The target is ADP-ribose 1''-phosphate phosphatase from Leotiomycetes.

Target sequence: MTTPPPPSAVILKLSGDLYNIATENAVLVHSCNTRGDWDVGTSRRLRELFPIAYSRYRTHCQTHPRASLLGKTLLIPPQENEKWTTGKKQWIACLFTSHDYGKRKGESDGIVEATKGALQDLKAQLEELGWQEDGDEDYGREERGGEGVPGEIWACKFNSKNFGVEWERSLAVMEEVGLKMFLVNDK

Starting minibinder sequence: MISEKEIDELLERLEKKFSELKKQGKLDIDPRYVVRVLRKEFDYQVKNGKETIEVEESDDSVVIYIR

Backbone model:
């Protein structure tokens, strides 16, 4: 007896700049190292746009044992001053998927397992902040977002460029966890 | 450049495509909800100077370009 495959995690693919395209209250998901370093690769753009969120991420890494971070998510709510930087209130979800980056990054299987843990942790945090489970097919769910409530997940292909993990593996984990996202391909 | 009427027509086309994908088990979310999210995003992007919205449809997906 077979189980049905999990539904796709991708609500929609869009092309453009993630930070410009993502909506008010969007949860911007990206994979992070546990060192507190957004200075390399695609993470530098994120640091430039969200310097206050970066400060929170770095402090978090500096004040917690690195082993306790792996497989968890730091969810950073919209910061008042960063609203002026991007023009929109947006949440930053830092998935801790590797201790380092570049040649010192973890192995792909470890990164994939940490991604699963981090996404499970993210889902739990979003539900605590007011996410409701999907409604039945007859009624649908209410639109996410609002005062203090995170909106939908928006992401580029996390783990792919920063950590060299084949995208389909990260996507499969997100499908398994039951999270959905708007996927933005940068060009 | 893109008009409100053109956005309305595009969103109607997209809702039909999302409904078909949902019936095929390829989309597991209410098509009306996706359209509401997209209308808000299209309105925002046009207000901020974007001129065109293009859609690529395939059997399994939709890709949207906002330029």
């Amino acid at each position: 007896m077979t189980t049905p495959p999990p539904p796709s995690a991708v609500i929609l693919k869009l092309s453009g700049d993630l930070y410009n395209i993502a909506t008010e209250n969007a949860v911007l998901v990206h994979s992070c190292n546990t060192r507190g370093d957004w200075d390399v690769g695609t993470s530098r753009r994120l640091r430039e746009l969200f310097p206050i969120a970066y400060s929170r991420y770095r402090t978090h890494c500096q004040t917690h044992p690195r082993a306790s971070l792996l497989g968890k998510t730091l969810l950073i709510p919209p910061q008042e001053n960063e609203k002026w930087t991007t023009g929109k209130k947006q949440w930053i979800a830092c998935l801790f998927t590797s201790h380092d980056y570049g040649k010192r990054k973890g192995e792909s299987d470890g990164i994939v397992e940490a991604t699963k843990g981090a996404l499970q942790d993210l889902k739990a945090q979003l539900e605590e902040l007011g996410w409701q489970e999907d409604g039945d097919e007859d009624y649908g769910r209410e639109e996410r977002g609002g005062e203090g409530v995170p909106g939908e997940i928006w992401a580029c292909k996390f783990n792919s460029k920063n950590f060299g993990v084949e995208w389909e593996r990260s996507l499969a984990v997100m499908e398994e966890v039951g999270l959905k996202m708007f996927l933005v391909n940068d060009k | 450049m893109i008009s409100e009427k053109e956005i309305d027509e595009l969103l109607e086309r997209l809702e039909k495509k999302f409904s078909e994908l949902k019936k095929q088990g390829k989309l597991d979310i209410d098509p009306r909800y996706v359209v509401r999210v997209l209308r808000k995003e299209f309105d925002y992007q046009v207000k901020n100077g974007k001129e065109t919205i293009e859609v690529e449809e395939s059997d399994d997906s939709v890709v949207i370009y906002i330029r």

Every structure and every effect on binding described here was computed, and none was measured.

The first round tried L27F. Binder residue L27, in the loop after the first helix, only grazed I11 of the target. The mutation was predicted to impair binding, and it was dropped. The variant could not be placed on the target with confidence, so its contacts are unknown. The larger ring may have fitted poorly into this loop as it then lay.

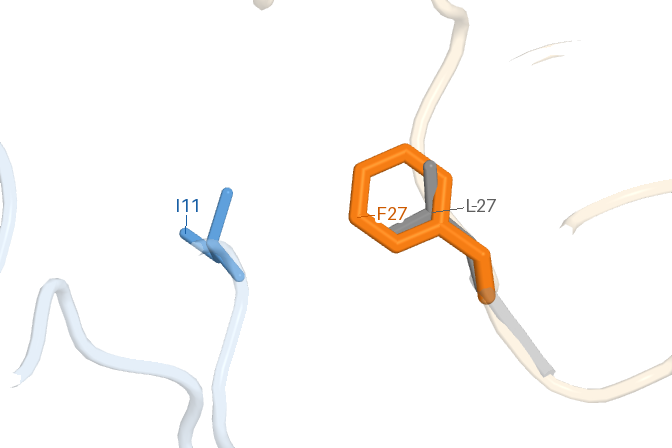
L27F, laid onto the earlier design's pose near target I11, with the old side chain in gray, the new one in orange and target residues in blue. These views use one predicted model apiece and draw its polar contacts as dashes; some don't hold up in repeat predictions, and the text doesn't count them.

Round two combined D30E/R32Q. The binder's D30, in the same loop, brushed target Y139 and G140, while R32, on the second helix, brushed target D138 and Y139. Predicted affinity fell, and again no reliable complex emerged. Removing a positive charge beside an acidic target loop could have hurt, but such faint contacts explain little.

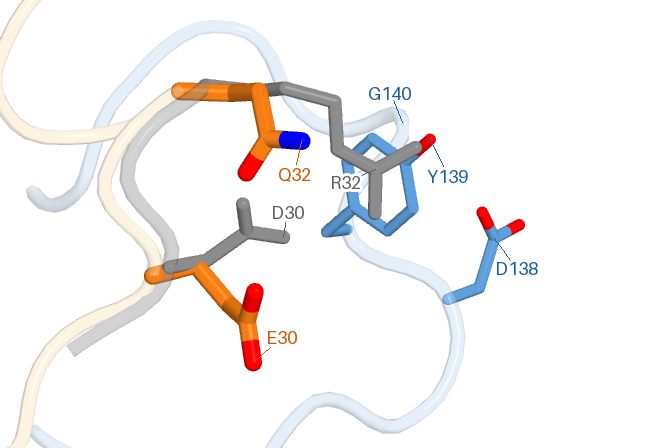
D30E/R32Q beside target D138, Y139 and G140.

Next came I29H, at a binder loop position where isoleucine rested against target I11 and R141. This was predicted to impair binding. With the variant's placement uncertain, we can only infer that a polar ring was a poor substitute for a hydrophobic side chain here.

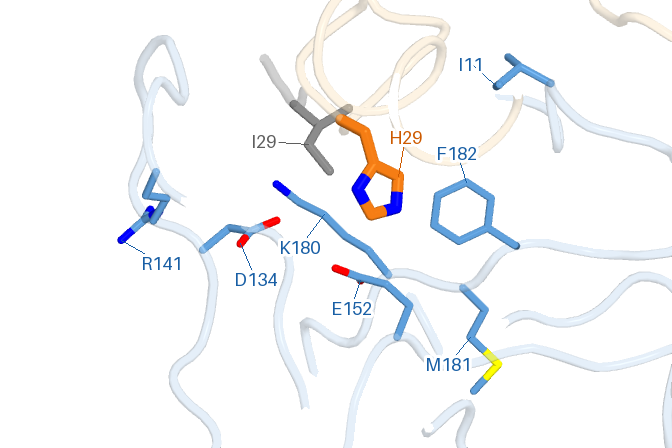
I29H with target I11, D134, R141, E152 and K180 to F182.

Round four was K40L/I64V. On the binder's second helix, K40 formed a salt bridge with target E143. On its second strand, I64 lay against target L12 and made backbone hydrogen bonds with K13 and S15, pairing with a target strand. Predicted affinity dropped, and the model settled on no dependable arrangement. Leucine cannot form a salt bridge and valine offers less hydrophobic surface, so either could have been responsible.

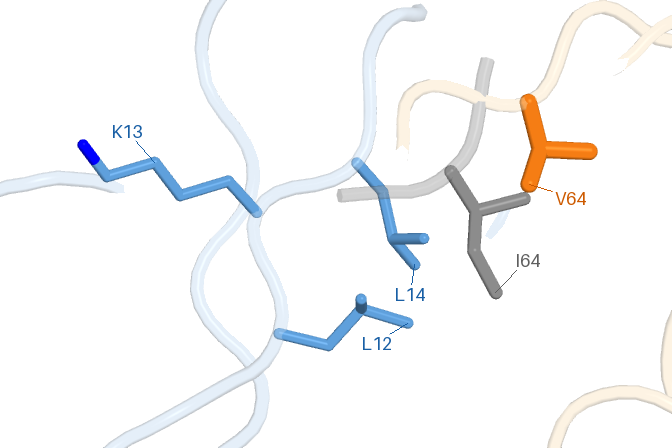
I64V beside target L12, K13 and L14.

In round five, the pair was Y33F/I64V. The binder's Y33, on the second helix, leaned on target R141, E143 and E152 and hydrogen-bonded to E152, while I64 covered target L12. Together the mutations were predicted to impair binding, and they left no trustworthy structure. Phenylalanine lacks the hydroxyl for that hydrogen bond, although I64V, shared with the previous round, was equally suspect.

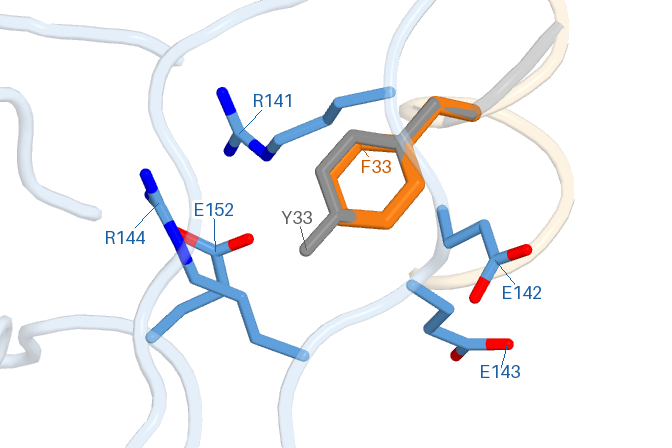
Y33F, laid onto the earlier design's pose, with target R141 to R144 and E152.

Round six made the single mutation Q45N. Near the end of the binder's second helix, Q45 hydrogen-bonded to the backbone of target N20. Predicted affinity went down, and the binding geometry was unresolved. Asparagine carries the same amide on a chain one carbon shorter, so it may simply have fallen short.

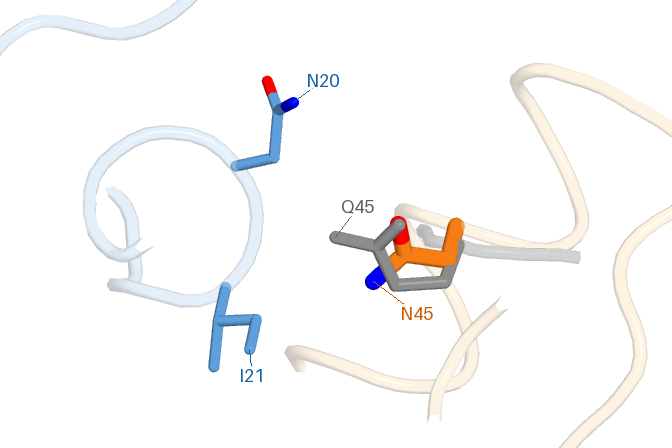
Q45N near target N20 and I21.

Round seven tested L38V/K40R, both on the binder's second helix, where L38 touched target L12 and K40 paired with target E143. The combination was predicted to impair binding, so the starting sequence remained the best design so far. No credible complex was available to inspect. Arginine keeps the charge but changes its shape, and valine is shorter than leucine and less suited to a helix; either might have mattered.

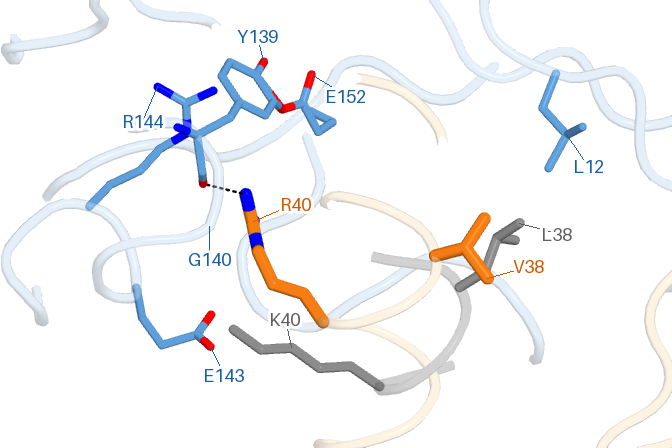
L38V/K40R with target L12, Y139, G140, E143, R144 and E152.

Round eight brought I29W/E41V. The binder's I29 sat against target I11 and R141, and its E41, on the second helix, sat against target I21. Predicted affinity rose sharply, and this became the best design so far.

The binder had settled into a different position. Its W29 now spread across target S8, D134, K180, M181 and F182, and V41 met target W154. Binder D28 gained contact with target K180, including a backbone hydrogen bond, while binder Y33 gave up target R141, E143 and its hydrogen bond to E152, and moved against D134. A broad indole plausibly suited the methionine, the phenylalanine and the aliphatic stem of the lysine, and valine put a nonpolar group where a charge had been. Neither mutation was tried alone, so the credit belongs to the pair.

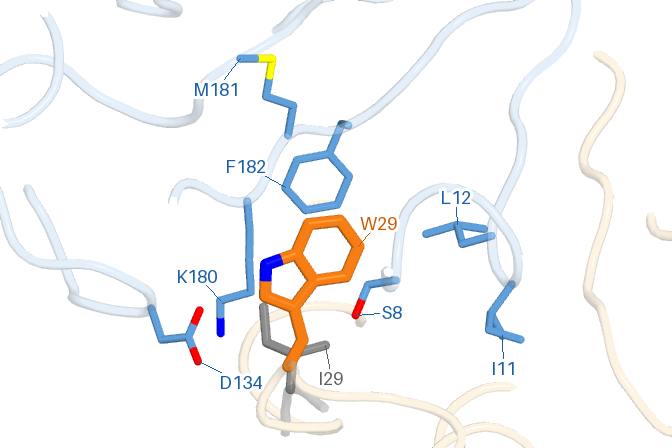
I29W with target S8, I11, L12, D134, K180, M181 and F182.

On that background, round nine tried K26L, at a binder loop residue that only skimmed target P6 and I11. Predicted affinity was essentially unchanged, and the mutation was not kept. Leucine skimmed the same residues, and neighboring binder L27 lost its contact with target I11. The side chain at 26 was probably too peripheral for its chemistry to count.

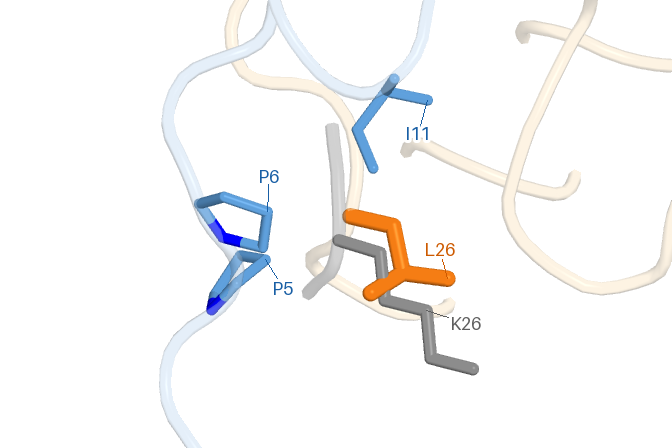
K26L near target P5, P6 and I11.

Round ten introduced V62I on the binder's second strand. V62 touched target L12 and made backbone hydrogen bonds with I11 and K13. The mutation was predicted to improve binding and was carried forward.

Isoleucine kept those interactions and also reached target V10. Binder K26 and D60 gained backbone hydrogen bonds with target V10 and I11, respectively, and binder L38 met target L14. In exchange, binder L27 lost its contact with target I11, and binder I66 its backbone bond to target S15. The extra carbon likely filled space against the target strand while preserving the beta branching that strands favor.

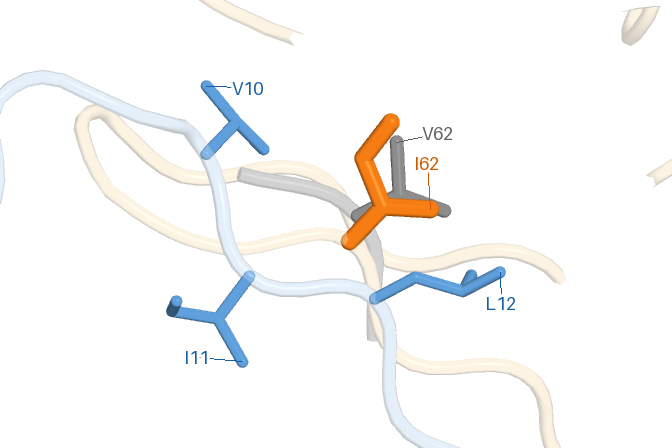
V62I against target V10, I11 and L12.

Round eleven turned to I66E, farther along that binder strand, where isoleucine lightly touched target L14 and I21. Predicted affinity fell steeply. The glutamate made only glancing contacts with target S15, G16, D17, N20, I21 and K187. Binder L38 lost target L14, and binder Q45 lost a hydrogen bond to target N20. A negative charge beside hydrophobic residues, and close to the target's D17, probably unsettled this end of the interface. Even a lightly touching residue can have strict requirements.

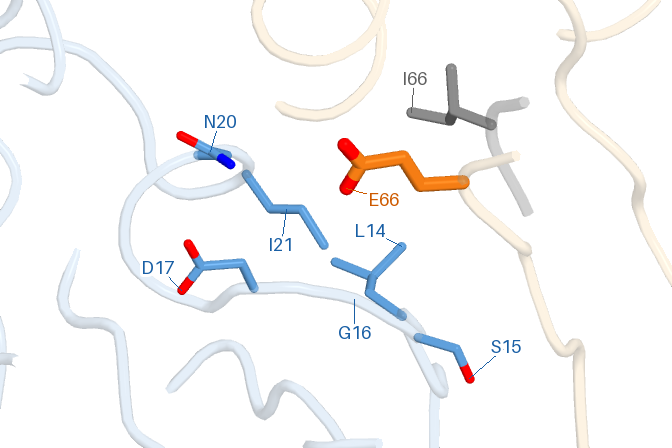
I66E with target L14 to D17, N20 and I21.

Round twelve paired R36L/Q45M on the binder's second helix. R36 had no consistent partner, whereas Q45 hydrogen-bonded to target N20, including its backbone. This variant was predicted to impair binding and was set aside.

L36 found target Y139, but M45 held no lasting contact. Binder D28 and W29 gained backbone bonds to target S8, and L27 regained target I11, yet the backbone bonds from binder K26 and D60 disappeared, as did the contact between L38 and target L14. Losing the glutamine amide would fit the earlier result with asparagine, though R36L may have contributed.

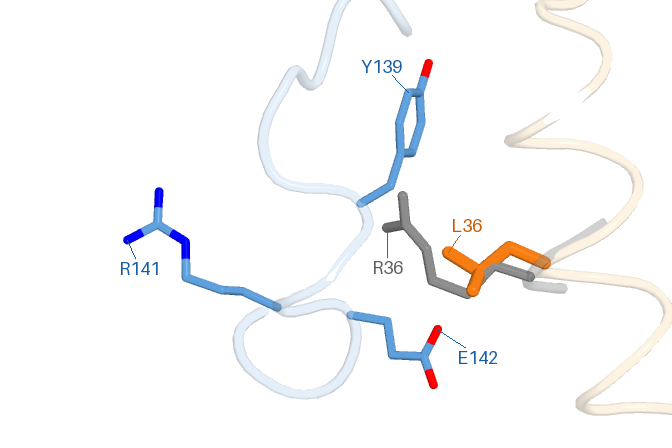
R36L near target Y139, R141 and E142.

In round thirteen the mutations were F18R/Y65L. F18, on the binder's first helix, rested on target L12, and Y65, on its second strand, rested on target S15. They were predicted to impair binding severely.

The binder moved on the target. R18 hydrogen-bonded to the backbone of target I11 instead of covering L12, which binder L38 now touched, and L65 still met target S15. Binder K26, D28 and W29 lost interactions with target V10, K180 and M181, respectively. Putting a charge into a hydrophobic cluster seems the likelier cause, but it was not tested separately.

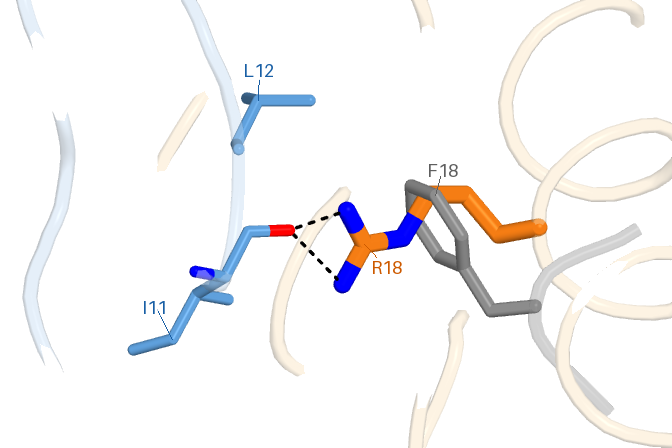
F18R beside target I11 and L12.

Round fourteen changed adjacent binder strand residues with I62W/V63S. I62 lay against target V10 and L12 and was backbone-bonded to I11 and K13, while V63 just grazed target K13, S15 and N185. Predicted affinity declined.

The binder was displaced, with W62 only brushing target V10, I11 and L12 and its backbone bonds gone. S63 touched target K13, and the binder loop found new contacts at target P7 and S8, but binder F18 lost target L12, Y33 lost F182, and K26 lost its bond to V10. Tryptophan was probably too bulky to let the strands pair closely, and serine may also have weakened the binder's strand.

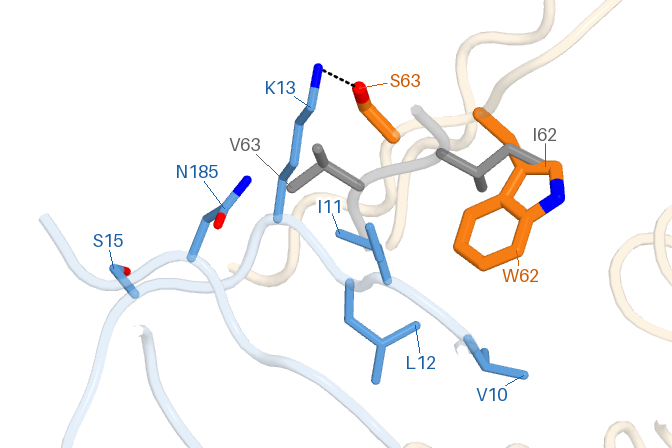
I62W/V63S with target V10 to K13, S15 and N185.

Round fifteen tried L27F/Y33W. The binder's L27 now made marginal contact with target V10, and its Y33 lay against target D134 and F182. Predicted affinity rose, making this the best design so far.

F27 still only grazed target V10. W33 kept target D134 and F182, added E133, E152 and K180, and hydrogen-bonded to the backbone of E133, while binder D28 lost its backbone bond to target K180. The indole's wider face and hydrogen-bond donor offer a plausible explanation, although Y33W was never isolated. L27F had lowered predicted affinity in the starting design, so either its new surroundings suited it better or its partner outweighed the cost.

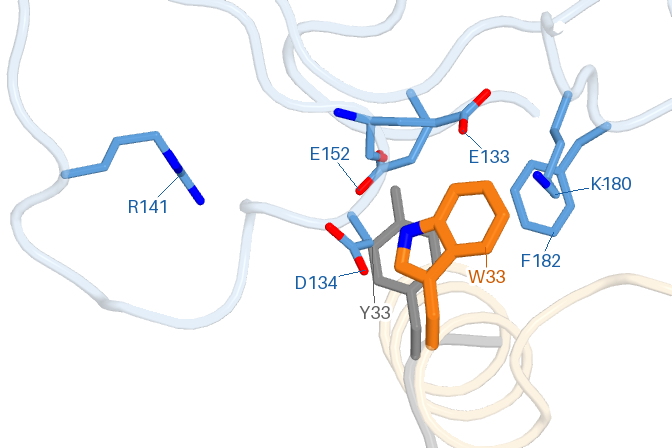
Y33W with target E133, D134, R141, E152, K180 and F182.

Round sixteen made the mutation F27A, removing the binder ring that grazed target V10. That was predicted to impair binding, and phenylalanine stayed. Alanine brushed target P6 and S8, and binder W29 gained target S8 and A9. However, binder L21 and K26 both lost their hold on target V10, and binder L38 lost target L14. The ring may have helped indirectly, supporting a loop shape that positioned its neighbors.

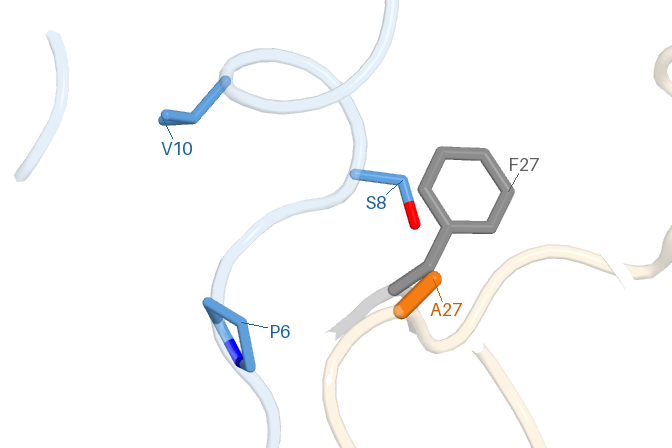
F27A near target P6, S8 and V10.

Round seventeen combined W29M/Y65K. The binder's W29 covered target K180, M181 and F182, and its Y65 touched target S15. Predicted affinity held about level, and neither mutation was adopted. M29 retained target K180 and F182 but not M181, and K65 still touched S15. Binder V34 gained target F182, while binder D28 came near the like-charged target E175. Methionine apparently supplied enough hydrophobic surface, and position 65 seemed not to need a ring.

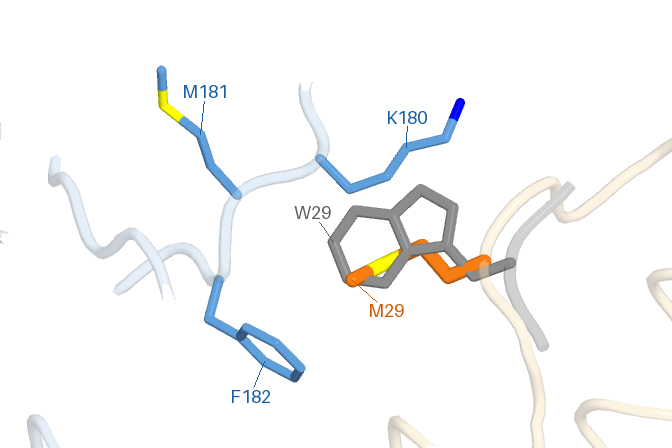
W29M against target K180, M181 and F182.

Round eighteen tested K26L/W29M. By now the binder's K26 touched target S8 and V10 and was backbone-bonded to V10, while W29 covered target K180 to F182. There was no appreciable change in predicted affinity, so the pair was not kept. L26 lost the side-chain contacts but preserved the backbone bond. M29 again held target K180 and F182, with binder D28 and V34 gaining contacts to those residues, respectively. This suggests that position 26 worked mainly through its backbone.

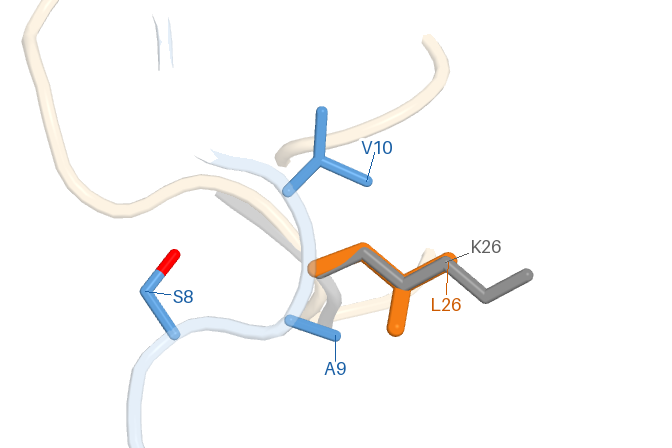
K26L beside target S8, A9 and V10.

The best design overall came from round fifteen and carried L27F/I29W/Y33W/E41V/V62I. Its predicted affinity was far above that of the starting design, and its interface was modelled with confidence.

Final sequence: MISEKEIDELLERLEKKFSELKKQGKFDWDPRWVVRVLRKVFDYQVKNGKETIEVEESDDSIVIYIR

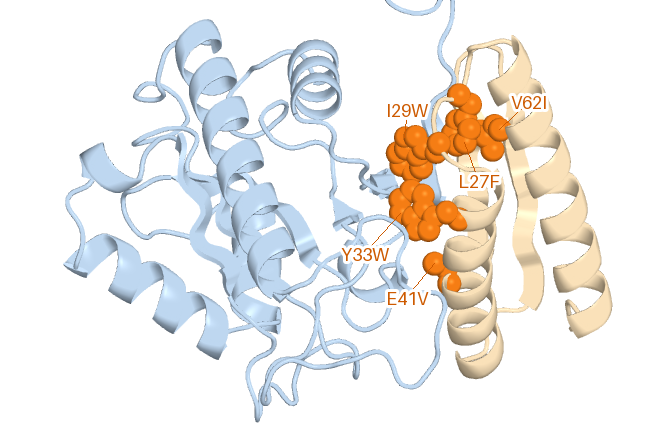
The whole final complex, with the target in pale blue, the binder in pale orange and side chains that differ from the start as orange spheres.

For this target, the predictions favor a binder that pairs its backbone with target V10 to S15, through binder positions 26, 60, 62 and 64. Hydrophobic side chains cover that stretch: F18, L21, L38, I62 and I64 of the binder meet V10, L12 and L14 of the target. Isoleucine did best at 62, and position 27 preferred phenylalanine to alanine in the final arrangement.

The predictions also favor large, mostly nonpolar side chains on the patch around target K180 and F182: tryptophan or methionine at binder position 29, and tryptophan at 33, where it can also bond to the backbone of target E133. Nearby, the favored design places valine at 41 against target W154, lysine at 40 in a salt bridge with target E152, and glutamine at 45 reaching target N20. Binder positions 26 and 65 appear more tolerant.

The changes to avoid, on these predictions, are a negative charge at binder position 66, histidine at 29, and shortening or removing the amide side chain at 45. A charge at 18, a bulky ring at 62 and smaller side chains at 38 or 64 also look unfavorable, though each was tried only alongside another mutation.